# Shaping a minibinder against a metallopeptidase family protein

The target, a metallopeptidase family protein from the Terrabacteria group: MIDVSDDDFEELVDRGLRLIPRQLLDALDNVAIVVEDHNDEDPSILGLYHGVALTERSVEWPTFLPDKISIYKDALCRYCSTHDQLVEEVAVTVVHEIGHHFGIDDARLHELGWG

The starting 74-residue minibinder: SPNRIWFFLQDQLGNLGEVSLPAEDVEEAILSVLEIVQKVRAMPLENLEEVKEAMRRLLKEEFGDDPSLTLEFR

Co-folded model of the target and the binder:
């Protein structure tokens, strides 16, 4: 568990997102990454891919809707012990959510070096 | 503090852009950025520097001179 200010957390998230391979981001037309405090349904999850929610709210805009990926501050801070671990875990979390969206299971992602 | 949002966006030339900004209304911010991207994609721009200039201008018009708003290309 680590305790960080909101500003320090945002800096660590920014560093983590820079680790994501461009080739993976190129597979998405547009994507938004949003930090939330926790997921109300399962406070233990680190992230979640939201394709459907944006589509439902942007019905006039269907061709160019970005997928949204939430990452959860409270769960990440409980899971990680250091700032460097949090930077790496942000990248792993986002890559896993993108991979799951494309039907790549966790075992396959692990073989590719993504935790 | 407002939530910070990071957008990974592709331009019409194949460049990958990253925009980040604080927002109190996440959905409104997402829709605003998407509208800007669509306007830029419709412009007859020929190089990365023209895309950067158009993106910066439209982001500034929509969100103001916020020093925490960033735009980078990979």
């Amino acid at each position: 568990m680590i305790d960080v200010s909101d500003d320090d957390f945002e800096e660590l998230v920014d560093r983590g997102l820079r680790l994501i391979p461009r080739q993976l981001l190129d597979a998405l037309d547009n994507v938004a990454i949003v930090v939330e405090d926790h997921n109300d349904e399962d406070p233990s999850i680190l992230g979640l891919y939201h394709g459907v929610a944006l589509t439902e709210r942007s019905v006039e805009w269907p061709t160019f809707l970005p997928d949204k990926i939430s990452i959860y501050k409270d769960a990440l801070c409980r899971y990680c012990s250091t700032h460097d671990q949090l930077v790496e875990e942000v990248a792993v979390t986002v890559v896993h959510e993108i991979g799951h969206h494309f039907g790549i299971d966790d075992a396959r992602l692990h073989e590719l070096g993504w935790g | 503090s407002p939530n910070r949002i990071w957008f990974f966006l592709q331009d019409q030339l194949g460049n990958l852009g990253e925009v980040s900004l604080p927002a109190e209304d996440v959905e409104e911010a997402i829709l605003s950025v998407l509208e800007i991207v669509q306007k830029v994609r419709a412009m007859p721009l020929e190089n990365l520097e023209e895309v950067k200039e158009a993106m910066r201008r439209l982001l500034k018009e929509e969100f103001g001179d916020d020093p925490s708003l960033t735009l980078e290309f990979r």

The site centered on a target strand running from Asn30 to Glu36, flanked by helices and a loop containing Pro66. The binder's first strand paired with this strand, while its first helix reached toward the loop. Structures and outcomes alike were computed from predictions of the complex, not measured.

Each round was compared with the template, the best design up to that point. Substitutions always refer to the binder, as do residues not labeled as the target's.

## The paired strand and its neighboring helix

In round 1, W6L/Q38M/R41Y made the modelled interface deteriorate sharply. Trp6 had lain against target Glu10, Val13, Asp14, Leu17, Ile33 and Val35, with a hydrogen bond to the aspartate. On the helix, Gln38 had touched target Trp61, and Arg41 had formed a salt bridge with target Asp29. The variant could not be placed reliably. Leucine lacks tryptophan's broad ring and side-chain hydrogen-bond donor, a plausible cause, but the three effects were not separated.

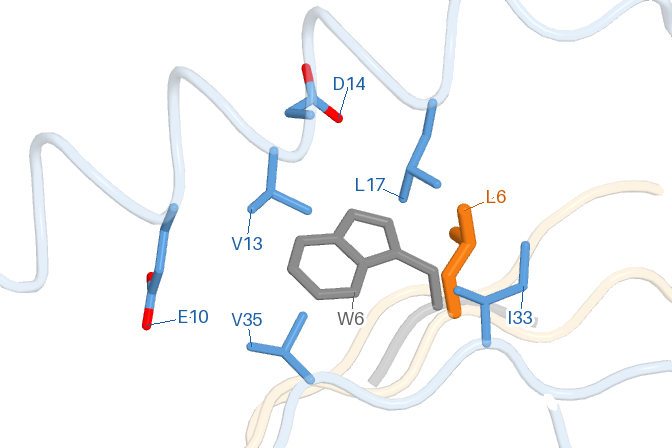
W6L near target Asp14, Leu17 and Ile33, with the old side chain gray, the new one orange and target residues blue. Each close-up shows one of several predicted models, with close polar atoms joined by dashes; some don't hold up in repeat predictions, and the text doesn't count them.

Round 2 tested R41K, and the modelled interface improved. Lysine kept the positive charge and the salt bridge to target Asp29. Elsewhere, Leu31 gained contact with target Pro66, while Trp6 lost its packing against target Asp14. These shifts did not clearly explain the gain. Lys41 entered the template.

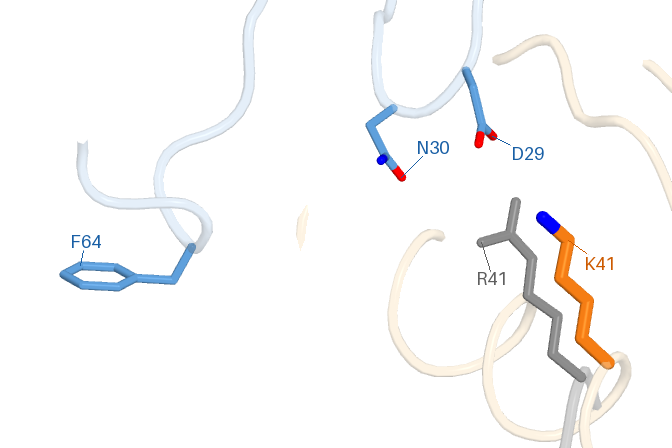
R41K beside target Asp29, Asn30 and Phe64.

With L34Y in round 3, the modelled interface improved greatly. In the template, this helix position touched target Asn30; tyrosine kept that contact and also reached target Pro66, as Phe7 now did. Aromatic rings pack well against proline, so the larger side chain probably helped span the target's strand and loop. Tyr34 was carried forward.

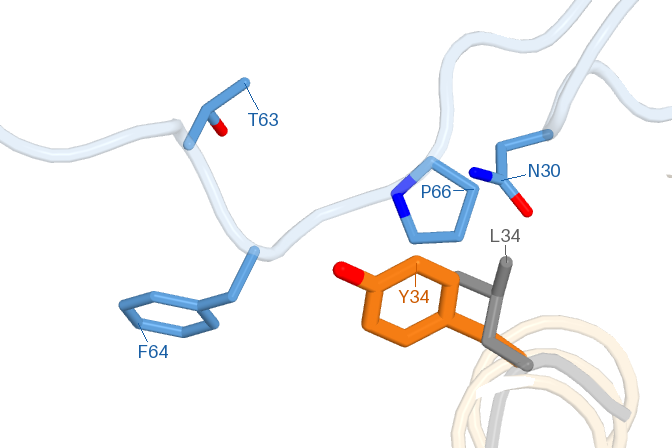
L34Y with target Asn30, Phe64 and Pro66.

Round 4 introduced L9F, which left the modelled interface essentially unchanged. Leu9, on the first strand, had only grazed target Asp29 and Asn30, and phenylalanine merely brushed these and target Leu28. The extra bulk apparently found little to pack against, and the template kept leucine.

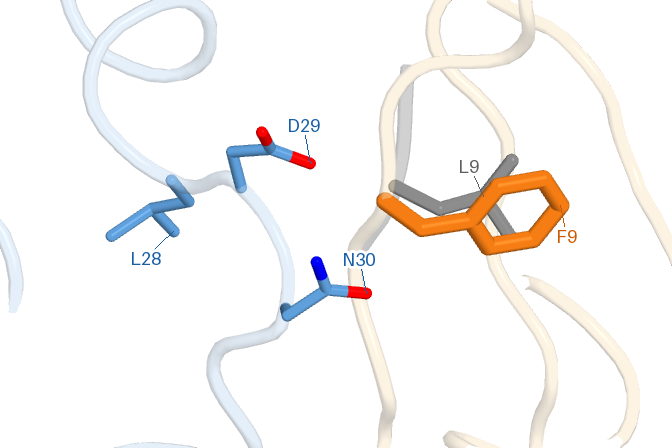
L9F near target Leu28, Asp29 and Asn30.

In round 5, Y34F made no appreciable difference and was not adopted. Phenylalanine still met target Asn30 and Pro66, suggesting that the ring, more than the hydroxyl, accounted for tyrosine's advantage over leucine.

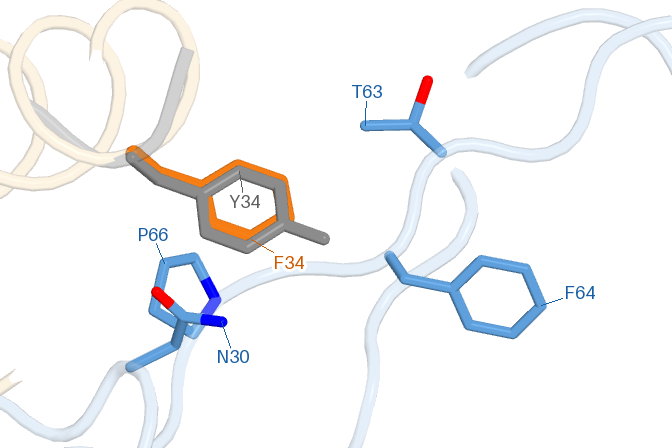
Y34F with target Asn30, Phe64 and Pro66.

Round 6 tried F7S, and the modelled interface deteriorated severely. Phe7 had extended from the first strand to target Asn30 and Pro66, the same surface used by Tyr34. With serine, no dependable arrangement of the complex emerged. A small polar side chain presumably could not cover this patch, and Phe7 stayed.

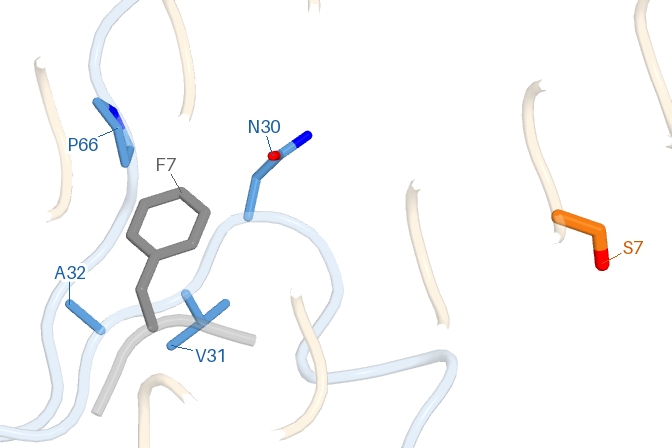
F7S, laid onto the earlier design's pose, near target Asn30, Ala32 and Pro66.

## Charged edges and the target loop

After E18V in round 7, the modelled interface held steady. Glu18, on the second strand, had sat near the similarly charged target Asp14, whereas valine made no lasting target contact. Trp6 regained packing against that aspartate, but Gln10 and Arg74 lost hydrogen bonds, which may have offset any relief of repulsion. The template remained as it was.

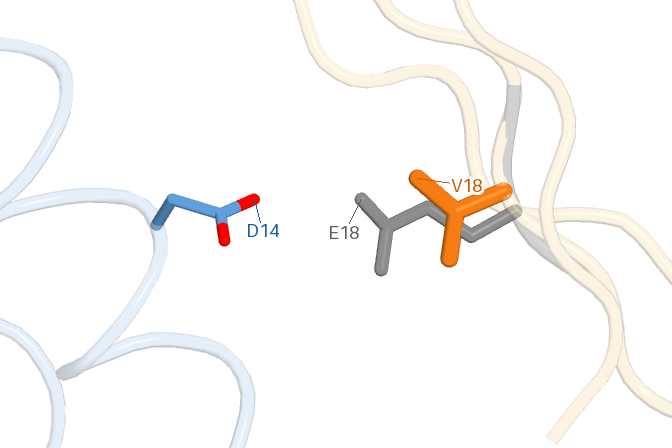
E18V opposite target Asp14.

Round 8 combined F7Y/E27D/Y34F, with little net effect. Tyr7 preserved the ring's packing and added a hydrogen bond to target Asn30. On the helix, Asp27 maintained the salt bridge to target Lys68, and Phe34 additionally touched target Pro62. However, Arg4 lost its salt bridge to target Glu10, and Val26 its contact with target Val34. These conservative substitutions seemed tolerated as a set, but none was kept.

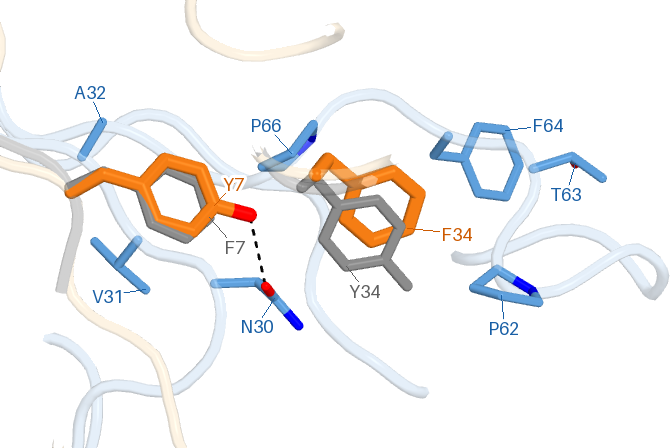
F7Y and Y34F among target Asn30, Pro62 and Pro66.

E72D, in round 9, also left the modelled interface about the same. The shorter acid on the third strand still paired with target Arg18, so side-chain length appeared to matter little here. The template retained Glu72.

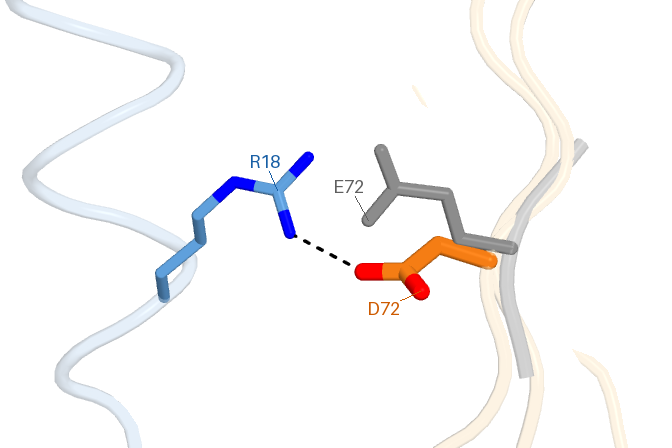
E72D beside target Arg18.

## The hydrophobic patch and its flanks

In round 10, F8Q caused a large deterioration of the modelled interface and was discarded. Phe8 had nestled among target Leu17, Leu25, Leu28 and Ile33, while its backbone bonded to target Asn30 and Val31. Glutamine packed only against target Leu25 and Val31, and the backbone bond to target Asn30 disappeared. A polar amide was probably a poor match for this hydrophobic cluster.

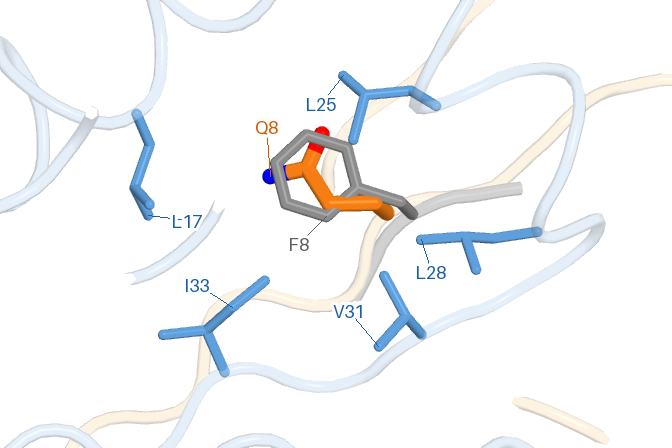
F8Q among target Leu17, Leu25, Leu28 and Ile33.

Round 11 made the substitution R74V, and the modelled interface deteriorated steeply. The terminal arginine had hydrogen-bonded to the backbone of target Leu17 and Ile20, touched target Leu25, and bonded through its own backbone to target Arg22. Valine held no persistent contact, likely because it lacked arginine's reach and polar tip. Phe7 and Phe8 also lost some contacts. Arg74 was retained.

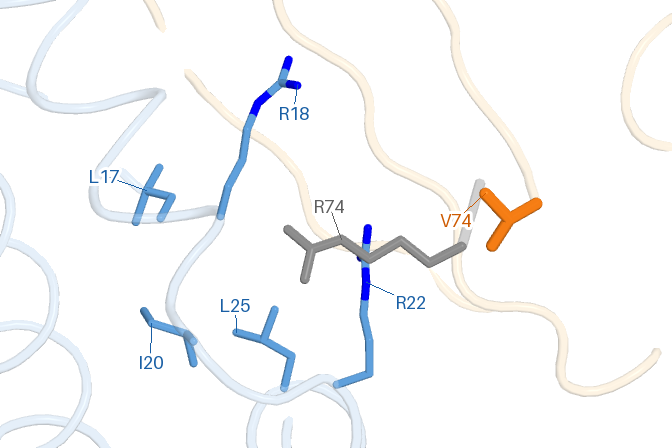
R74V near target Leu17, Ile20, Arg22 and Leu25.

With I30F/L31Y/V37H in round 12, the modelled interface deteriorated, and the template stood. Position 30 kept target Pro66 but exchanged target Ala32 for Asn30 and Phe64. Position 31 moved from target Leu65 to Pro62, and His37 lost valine's faint contact with target Asn30. Phe7 also parted from target Asn30 and Pro66. The bulkier helix face may have crowded it out, although no single substitution could be blamed.

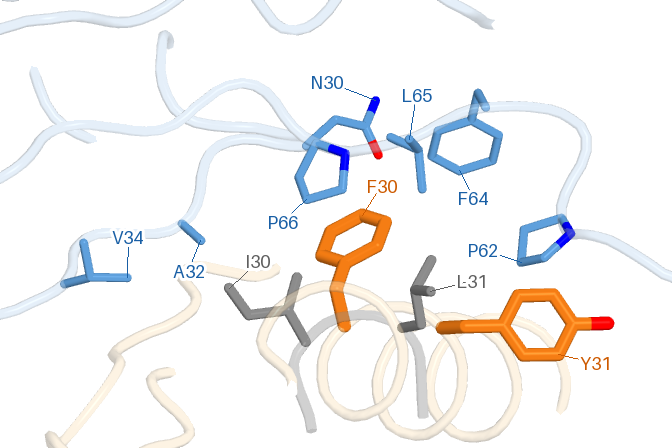
I30F and L31Y near target Ala32, Pro62, Leu65 and Pro66.

## The strands and the interface rim

Round 13 brought together L9F/E18V/P22L, and the modelled interface improved. Phe9, like leucine, only skimmed target Asp29 and Asn30. Val18 removed the like charge near target Asp14, and Leu22, on the second strand, lightly touched target Glu10 where proline had made no steady contact. Asn3 and Arg4 gained hydrogen bonds to the backbone of target Val35, although Arg74 lost its contacts with target Leu17, Ile20 and Leu25.

Firmer strand pairing may have helped. L9F and E18V had each been neutral, but P22L was never tested alone, so its own effect could not be distinguished from a joint one. All three joined the template.

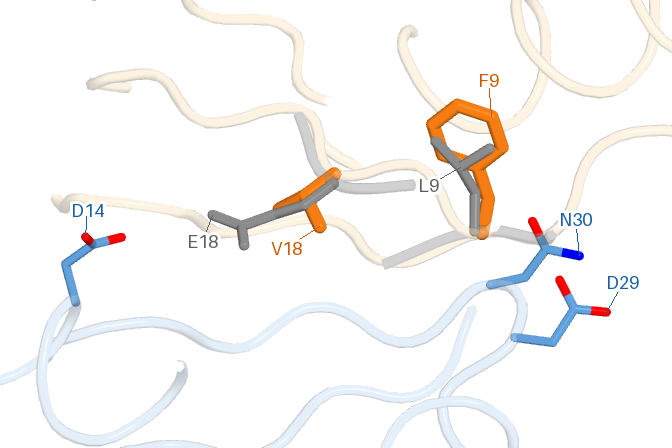
L9F and E18V with target Asp14, Asp29 and Asn30.

In round 14, R4L/F8G/I30M made the modelled interface deteriorate greatly, and none was adopted. Leu4 lost the salt bridge to target Glu10, and Gly8 gave up all of phenylalanine's hydrophobic packing, though both kept their backbone hydrogen bonds. Met30 touched the same residues as isoleucine. Trp6 also lost part of its contact with the target helix. Removing the Phe8 ring was a likely contributor, given round 10, but was not isolated here.

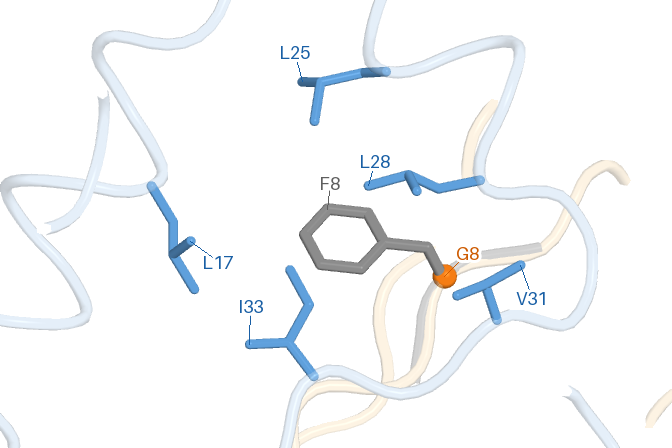
F8G among target Leu17, Leu25, Leu28 and Ile33.

Round 15 tested R4V/V37T/R74M, under which the modelled interface deteriorated. Val4 preserved backbone pairing with target Val35 but could not form the salt bridge to target Glu10. Thr37, like valine, scarcely reached target Asn30. Met74 rested against target Leu25, giving up arginine's contacts with target Arg18 and Arg22. Lost polar interactions at either arginine could explain the result, and the template was left intact.

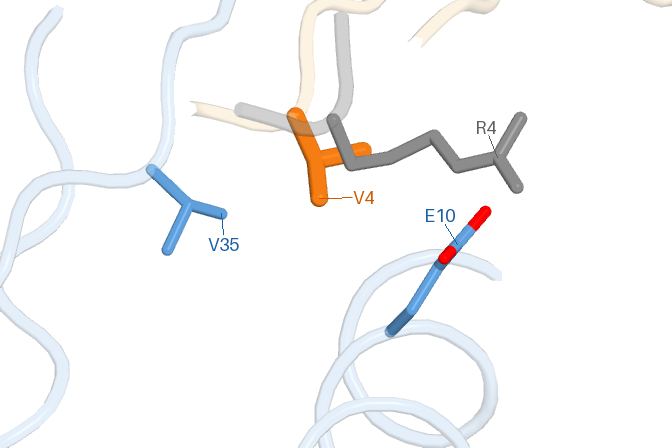
R4V beside target Glu10 and Val35.

Q38A, in round 16, left the modelled interface much as before and was not kept. Gln38 had only glanced off target Asn30, and alanine made no stable contact, suggesting that this helix position contributed little.

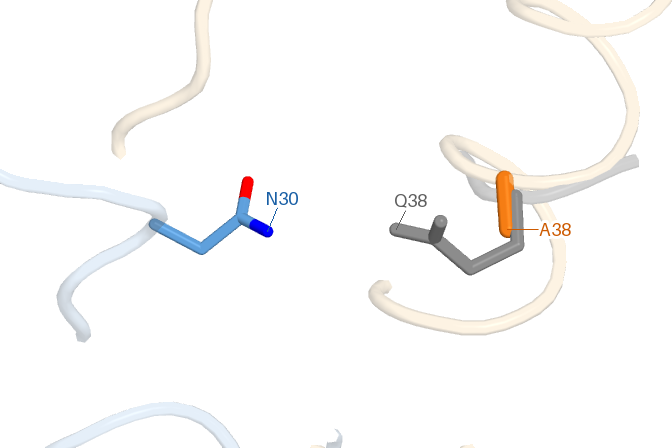
Q38A near target Asn30.

## What the target wants from a binder

The best design was the round 13 template, carrying L9F/E18V/P22L/L34Y/R41K. Its modelled interface was confidently predicted and greatly improved over the start.

Its sequence: SPNRIWFFFQDQLGNLGVVSLLAEDVEEAILSVYEIVQKVKAMPLENLEEVKEAMRRLLKEEFGDDPSLTLEFR

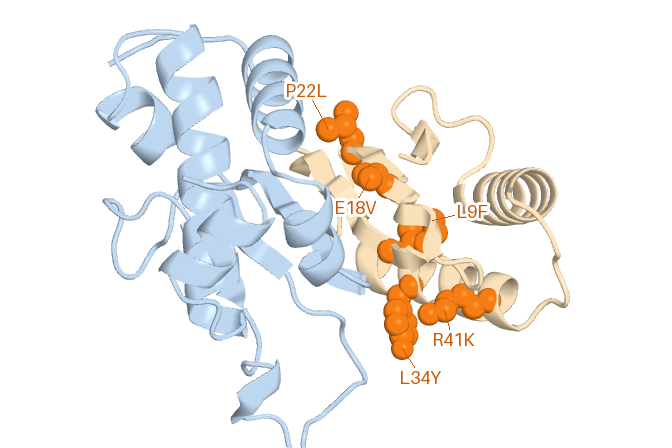
The final complex, with the target pale blue, the binder pale orange and side chains that differ from the start shown as orange spheres.

The predictions favored a binder strand paired with the target's strand and bearing large aromatic side chains: Trp6 against target Val13, Leu17 and Ile33, Phe8 in the leucine-rich patch, and a ring at position 7 against target Asn30 and Pro66. Tyrosine or phenylalanine at helix position 34 completed that last surface.

Around this core, the favored designs matched charges, with Arg4 facing target Glu10, lysine in preference to arginine at 41 facing target Asp29, and acids at 27 and 72 facing target Lys68 and Arg18. They also kept arginine at 74. The predictions disfavored replacing the core rings with small or nonaromatic polar side chains, and shortening position 74 to valine. On the weaker evidence of combined substitutions, they also argued against shrinking Trp6 or adding bulk at helix positions 30, 31 and 37 together.